# A nanobody against a DUF930 domain-containing protein

The surface this nanobody covered combined helices, strands and loops, with hydrophobic side chains set among charged ones. It belonged to a DUF930 domain-containing protein from Hyphomicrobiales.

The target sequence: MRRLACALALLLSSAPCSAADAGLAASLRRLEPETRFHQLCDIETMRRIQEEGGPLKPDRMVMDAIRPATATGDTLSGSGAAIRSGGKWYRLAFSCRATGDRMRVLALTYRVGAAIPQKDWESYGLWR

The starting nanobody: QVQLQESGGGLVQAGGSLRLSCATSTHLNDNYNYAWFRQAPGKEREFVAVLFVRRGRTDYANSVKNRFTISRDNAKNTVYLQMNSLKPEDTAVYYCAALPKGSLLLPDEGLSNWGQGTQVTVSS

Here is the predicted structure of the unmutated complex.
Amino acid sequence: MRRLACALALLLSSAPCSAADAGLAASLRRLEPETRFHQLCDIETMRRIQEEGGPLKPDRMVMDAIRPATATGDTLSGSGAAIRSGGKWYRLAFSCRATGDRMRVLALTYRVGAAIPQKDWESYGLWR
Amino acid sequence: QVQLQESGGGLVQAGGSLRLSCATSTHLNDNYNYAWFRQAPGKEREFVAVLFVRRGRTDYANSVKNRFTISRDNAKNTVYLQMNSLKPEDTAVYYCAALPKGSLLLPDEGLSNWGQGTQVTVSS
Repeated sequence: MRRLACALALLLSSAPCSAADAGLAASLRRLEPETRFHQLCDIETMRRIQEEGGPLKPDRMVMDAIRPATATGDTLSGSGAAIRSGGKWYRLAFSCRATGDRMRVLALTYRVGAAIPQKDWESYGLWR
Repeated sequence: QVQLQESGGGLVQAGGSLRLSCATSTHLNDNYNYAWFRQAPGKEREFVAVLFVRRGRTDYANSVKNRFTISRDNAKNTVYLQMNSLKPEDTAVYYCAALPKGSLLLPDEGLSNWGQGTQVTVSS
């Protein structure tokens, strides 16, 4: 996850990306636009939660664990997502708006909810 | 912990076809998505195709879309990659991966199980 800073930094500066950040961009470019949109929004949501300095350090996100995510135009949102931090899964709602090429996030909001009881993980496709 | 074994690679002329197989040690299930990656000499491993099991959806790298098809046979615990209209640029070692749900489709994703790989060589 530490390799996401280049995409955000490019919104505010003319500095070239590092080789690691260029590799992430190249990998995203190879994906079909819908998959790229999903991967981009997962990456950016986790990065922002981690950067907020709270207790959560997410290492996985499932945007449709509880309910499907919906894409409308350039906005991908979901009320039934989950993130994993410290071996536990937490409910997540998010809204992620991206550029048309699905390479940059323009706006992102999220709300982390309660921990998901372990008895529910299997039915949501979540793992330890 | 899922063990994977690729097979079906070989030498083929440009324009030809091959079908790769990936036998898994467990039943295919929706806690995983199954993917193919490839690595050409001197290059990073790159995404090729993914089967999103719970969604019932497949996606492909732009470079192989409409030429490659990922599929599965649950009775045989096997994932396939049908490769048509092969080009010299498709020459690589092809790897099958079992990706836990929510995994990224990046070459450095360290949580996936990988197979040993199978060589595909496309001559002009």

Numbering runs sequentially along each chain, without an antibody numbering scheme. All structures and binding effects described here came from computation, and none from an experiment. Each design was built on the current lead, initially the starting nanobody, and compared with it.

## CDR2 and the centre of CDR3

We begin with F52→R and R54→K in CDR2, where F52 had rested against the target's T35 and R54 had grazed its A65. Predicted binding was weaker. R52 found no lasting partner, K54 only brushed the target, and several contacts elsewhere disappeared. Losing the aromatic packing was a plausible cause.

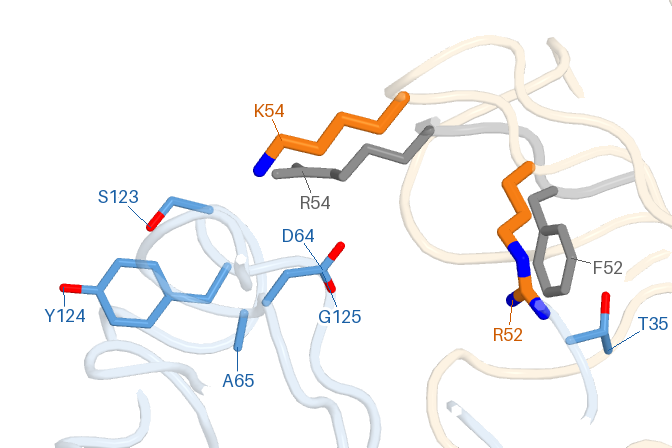
F52→R and R54→K near target T35, D64 and A65, with old side chains gray, new ones orange and target residues blue. These views use one predicted model apiece and draw its polar contacts as dashes; the text goes by what most predictions agree on, which may be fewer bonds.

The next design combined F52→V, P100→L, S103→V and P107→A. F52 had covered target T35 and P100 target W127, while the other two had only skimmed the surface. Computed binding went down sharply. The model could not place the nanobody reliably, so no single replacement could be blamed.

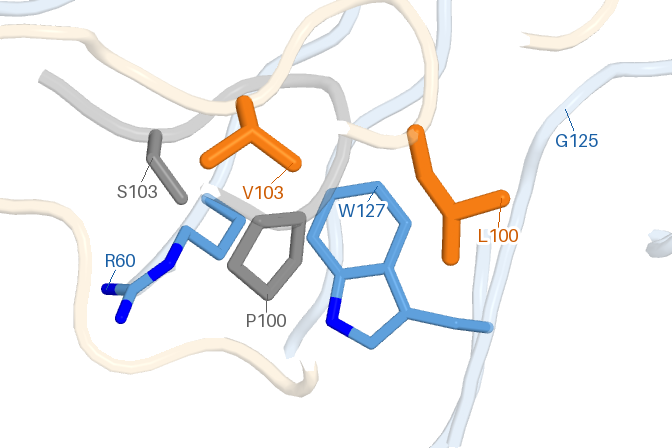
S103→V and P100→L with target R60, G125 and W127.

Then came F52→A, P100→I, G102→T and L104→F. Besides the packing of F52 and P100, these involved G102, lightly touching target R60, M61 and V62, and L104, lying against target Q39 and I43. Predicted binding was much weaker, again without a dependable pose. Larger side chains may have crowded CDR3.

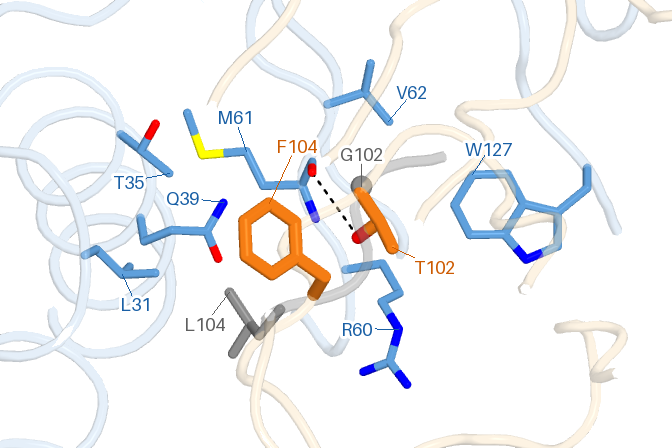
L104→F and G102→T among target Q39, R60, M61 and V62.

## CDR1 and the flank of CDR3

In CDR1, N31→G and Y32→T replaced an asparagine that grazed target E122 and G125 and a tyrosine with no regular partner. The pair was predicted to weaken binding. Neither new residue held a contact, and so small a change at the interface left the result largely unexplained.

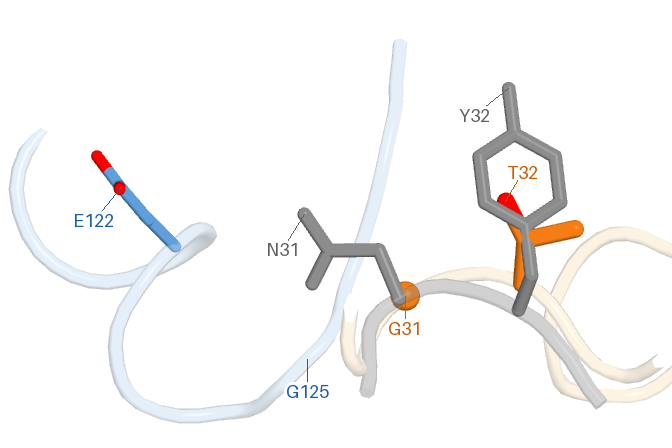
N31→G and Y32→T near target E122 and G125.

P107→S and L111→E altered CDR3 residues that had brushed target S27 and R60, respectively. Computed binding was essentially unchanged, and the current lead stayed. S107 had no stable contact, while E111 formed salt bridges with target R60 and R84. The binder's E109 lost its own bridge to R60, so the gain and loss may have cancelled.

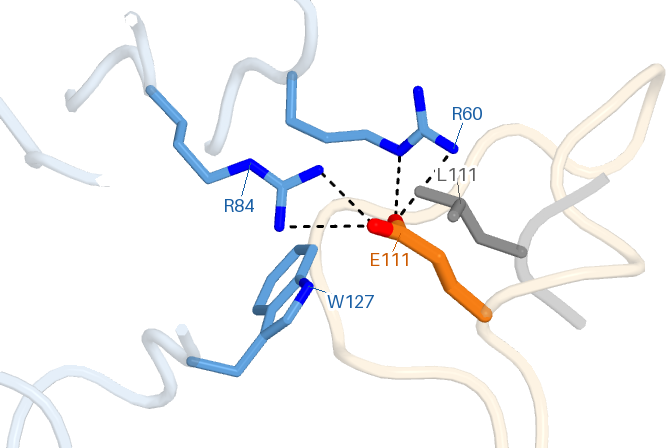
L111→E with target R60, R84 and W127.

## CDR3 between helix and strand

P100→V and G102→L changed the proline on target W127 and the glycine beside the target strand from R60 to V62. Predicted binding fell steeply, and no trustworthy pose emerged. Proline restricts a backbone and glycine permits tight turns, so the loop's shape may have depended on either.

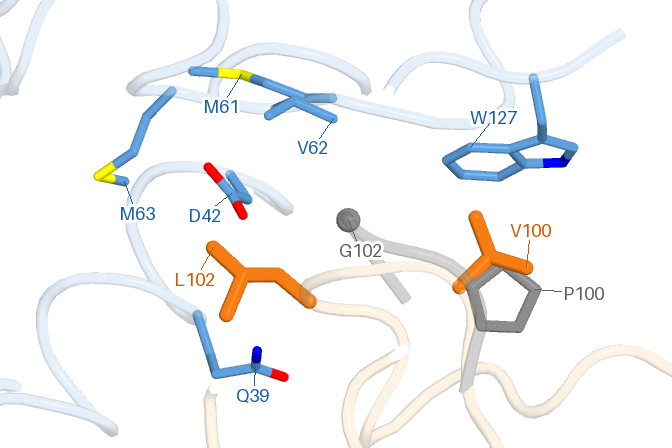
G102→L and P100→V laid onto the earlier design's pose, with target M61, V62 and W127.

D59→M came with L105→I. D59 had hydrogen-bonded to target T35 while lying against the like-charged E32. L105 had packed against target L31 and Q39, with a backbone hydrogen bond to the latter. Computed binding dropped heavily, leaving the pose uncertain. Methionine removed the charge clash but could not match aspartate's hydrogen bonding, and isoleucine's branch near the backbone may have fitted poorly.

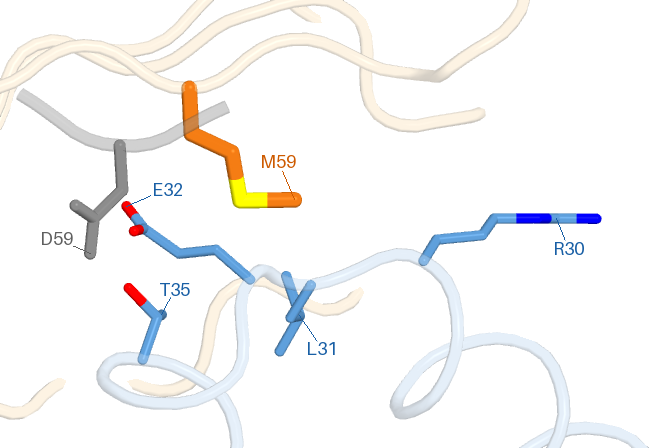
D59→M beside target E32 and T35.

L104→Q and E109→N replaced the leucine on target Q39 and I43 and the glutamate paired with target R60. Predicted binding weakened. Q104 retained only I43, and N109 hardly reached R60. Both reduced packing and the missing charge could have contributed.

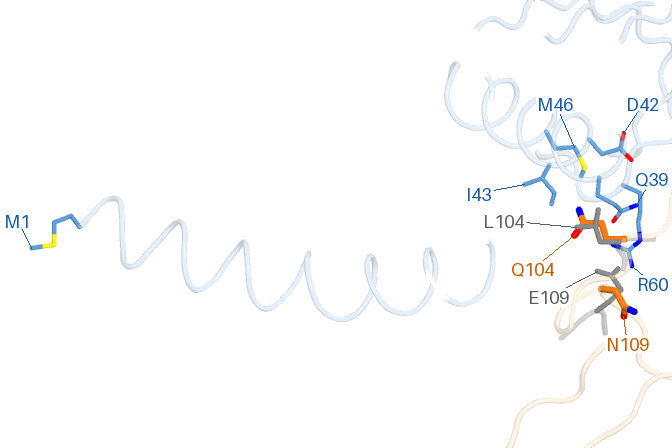
L104→Q and E109→N with target Q39, I43 and R60.

F52→Y and L105→Y put tyrosines where the binder had met target T35, L31 and Q39. Computed binding went down. Y52 scarcely touched T35, while Y105 packed there instead, keeping Q39 but leaving L31. The binder's D59 also came near the negative target E34. The two tyrosines may have competed for space.

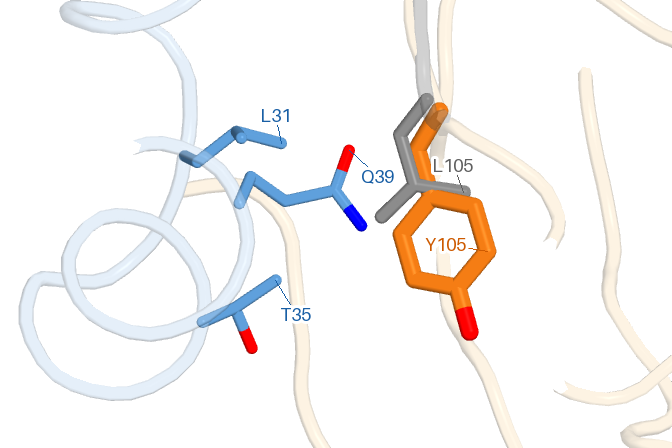
L105→Y with target L31, T35 and Q39.

L104→T and L111→I followed, changing the leucine on target Q39 and I43 and the one grazing target R60. Predicted binding was far weaker, with no reliable placement. Threonine, shorter and more polar, may have covered I43 poorly, though its effect was not isolated.

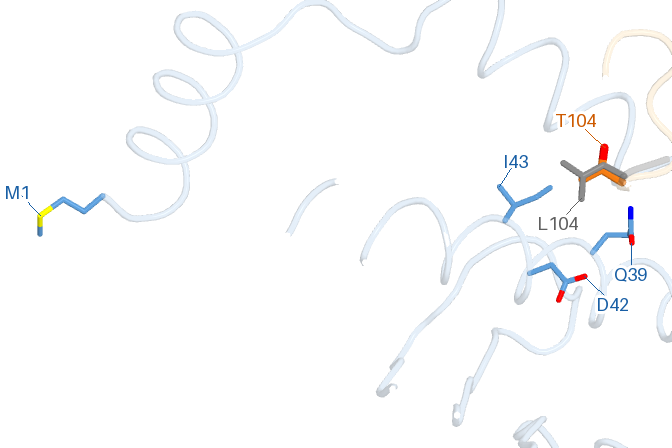
L104→T near target Q39, D42 and I43.

## Around the target's W127

R54→K returned, now with K101→P. R54 had grazed target A65, whereas K101 had packed against target V62 and G125 and hydrogen-bonded to the backbone of Y124. Predicted binding was stronger, and this design became the current lead. P101 lay against target V62 and W127, while K54 touched A65 and Y124 only lightly. A rigid, nonpolar ring plausibly suited this hydrophobic patch, although either replacement could have helped.

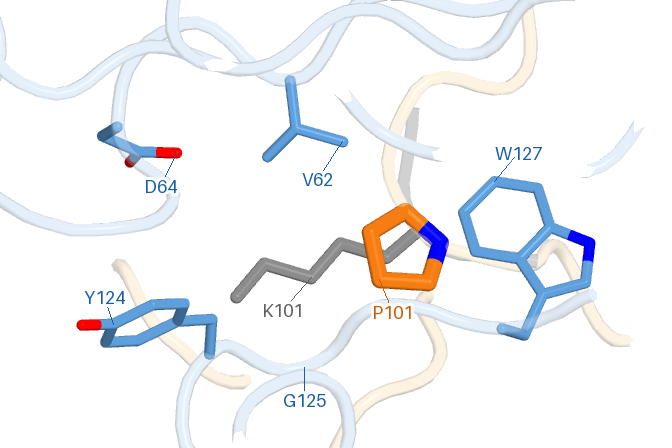
K101→P with target V62, Y124 and W127.

The next design carried R57→T, P100→L, P101→Q and L106→M. R57 had formed a salt bridge with target E34, both prolines had touched target W127, and L106 had met target L24. These replacements were predicted to weaken binding. T57 lost its partner and M106 packed against target S27 instead. L100 kept W127, while Q101 left it and hydrogen-bonded to the target's Y124 backbone. That bond apparently could not offset the lost salt bridge and proline rigidity.

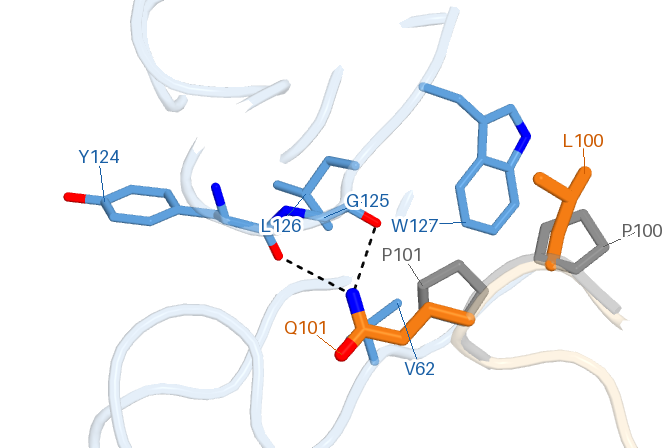
P101→Q and P100→L with target V62, Y124 and W127.

P107→S and L111→E were then tried on the current lead, where P107 grazed target S27 and L111 had no lasting contact. Computed binding went up, and both were carried forward. S107 stayed free, but E111 bridged target R60 and R84 and also packed against and hydrogen-bonded to W127. Binder residues 101 to 103 gained hydrogen bonds to R60. The pair had been neutral earlier, so the background carrying K54 and P101 probably let the loop settle differently.

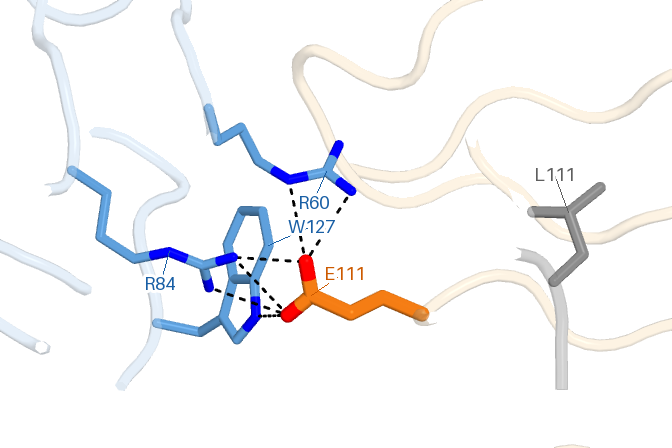
L111→E with target R60, R84 and W127, the old binder laid onto the new pose.

## The helical face and its borders

R55→Y, S103→I, L104→M and L106→F came together. R55 had hydrogen-bonded to target H38 and S103 to target R60. L104 had covered target Q39 and I43, and L106 target L24, S27 and L28. Predicted binding was much weaker. Y55 moved onto target D64, R67 and P68, I103 packed against R60 and W127, and M104 kept the leucine's partners. F106 touched only S27 and L31. The added packing apparently did not repay the lost hydrogen bonds.

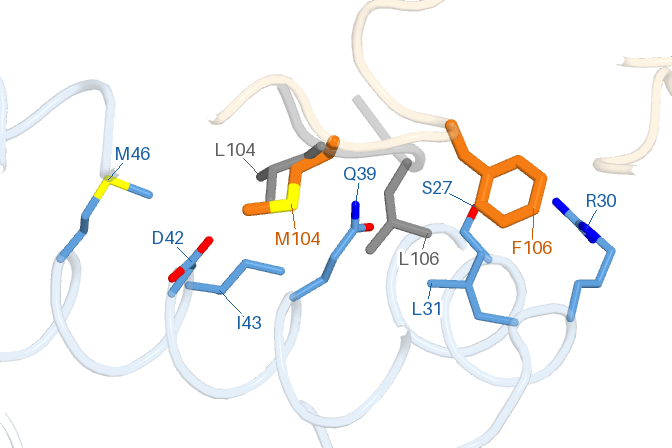
L106→F and L104→M with target S27, L31, Q39 and I43.

D59→H and P100→I replaced the aspartate beside target E32 and T35 and the proline on target W127. Computed binding went down markedly. H59 kept the T35 hydrogen bond and I100 packed against target R60 and W127, but the pose shifted, and the binder's R55 and R57 lost their bonds to target H38 and E34. That shift may have outweighed any relief of charge repulsion.

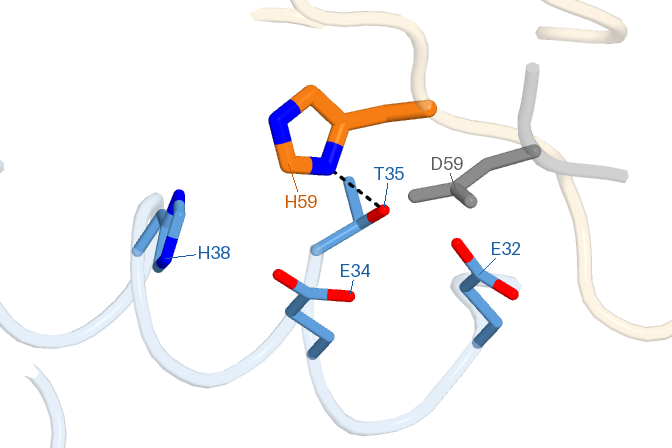
D59→H with target E32, E34, T35 and H38.

Next were F52→R, R57→K, D108→N and G110→D. F52 had rested on target T35, and R57 had engaged both E34 and T35. The other two lacked steady partners. The combination was predicted to weaken binding greatly. R52 merely brushed target Q39, K57 retained only the E34 salt bridge, N108 grazed target R60, and D110 stayed free. Poorer coverage of the helix was a likely contributor.

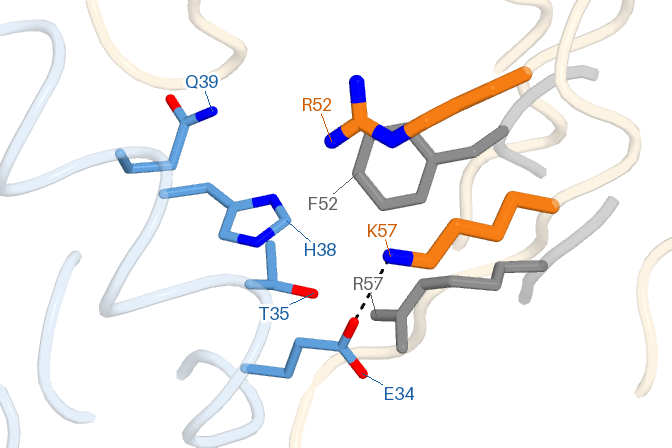
R57→K and F52→R with target E34, T35 and Q39.

F52→W, R55→N, L106→F and D108→A changed the residues on target T35, on H38 and on the patch around L24, plus an unengaged aspartate. Predicted binding was far weaker. F106 extended its reach to target L31, Q39 and I43, but W52 and A108 held no contact and N55 only skimmed target D64. The binder's R57 also lost its salt bridge. Losses in CDR2 probably dominated.

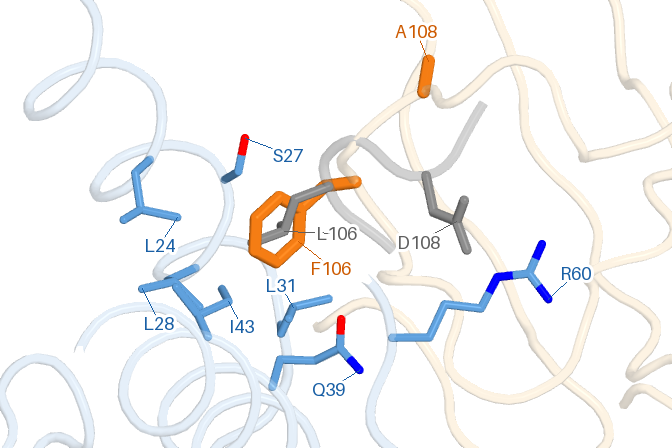
L106→F and D108→A with target L24, L28, L31, I43 and R60.

Another design joined L106→F to Y32→T, E109→D and S112→A. Of the old residues, only L106 had lasting contacts, with target L24, S27 and L28. Computed binding went up, making this the current lead. F106 added target L31 and I43, T32 packed against target W127, D109 bridged target R60, and A112 stayed free. The binder's N31 gained hydrogen bonds to target E122 and W127, though some from CDR3 were lost. With CDR2 unchanged, broader hydrophobic coverage and the extra salt bridge plausibly helped, but no replacement earned the credit alone.

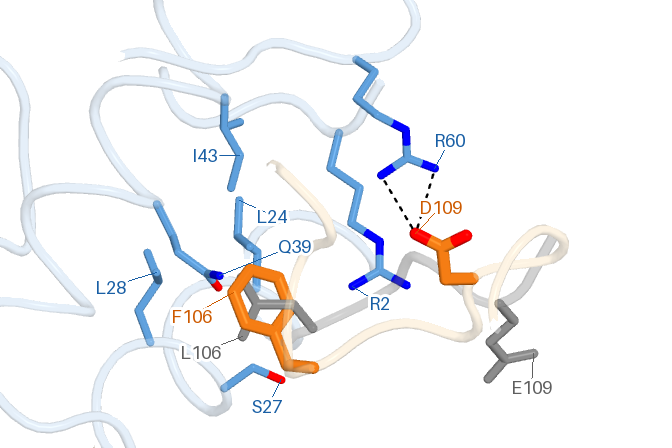
L106→F and E109→D with target L24, S27, L28, I43 and R60.

## The whole interface

That design was the best overall, with a confidently modelled interface and far stronger predicted binding than the start. It carried Y32→T, R54→K, K101→P, L106→F, P107→S, E109→D, L111→E and S112→A.

Its sequence: QVQLQESGGGLVQAGGSLRLSCATSTHLNDNTNYAWFRQAPGKEREFVAVLFVKRGRTDYANSVKNRFTISRDNAKNTVYLQMNSLKPEDTAVYYCAALPPGSLLFSDDGEANWGQGTQVTVSS

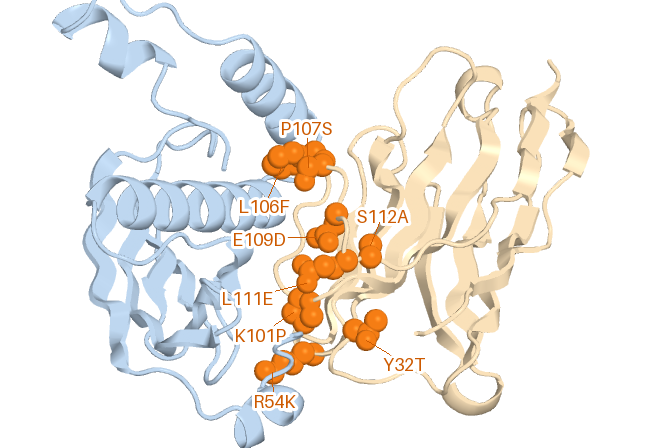
The final complex, with the target pale blue, the binder pale orange and side chains that differ from the start as orange spheres.

Because replacements always came in groups, the lessons for individual positions remain inferences. The predictions favored hydrophobic cover for the target's helices: binder L104 on I43 and Q39, L105 on L31 and Q39, F47 on L31, and F106 across L24, L28, L31 and I43. They favored binder prolines at 100 and 101 against target W127, with a glycine at 102, and acidic side chains at 109 and 111 facing target R60, the latter also reaching R84.

In and around CDR2, the predictions favored F52 and D59 on target T35, R55 on H38, and the positive R57 and K65 opposite E34 and E32. They argued against exchanging these contacts for extra bulk, even to remove the like charge at D59. Every design that replaced binder F52, R55, R57, D59, P100, G102, S103, L104 or L105 had weaker predicted binding.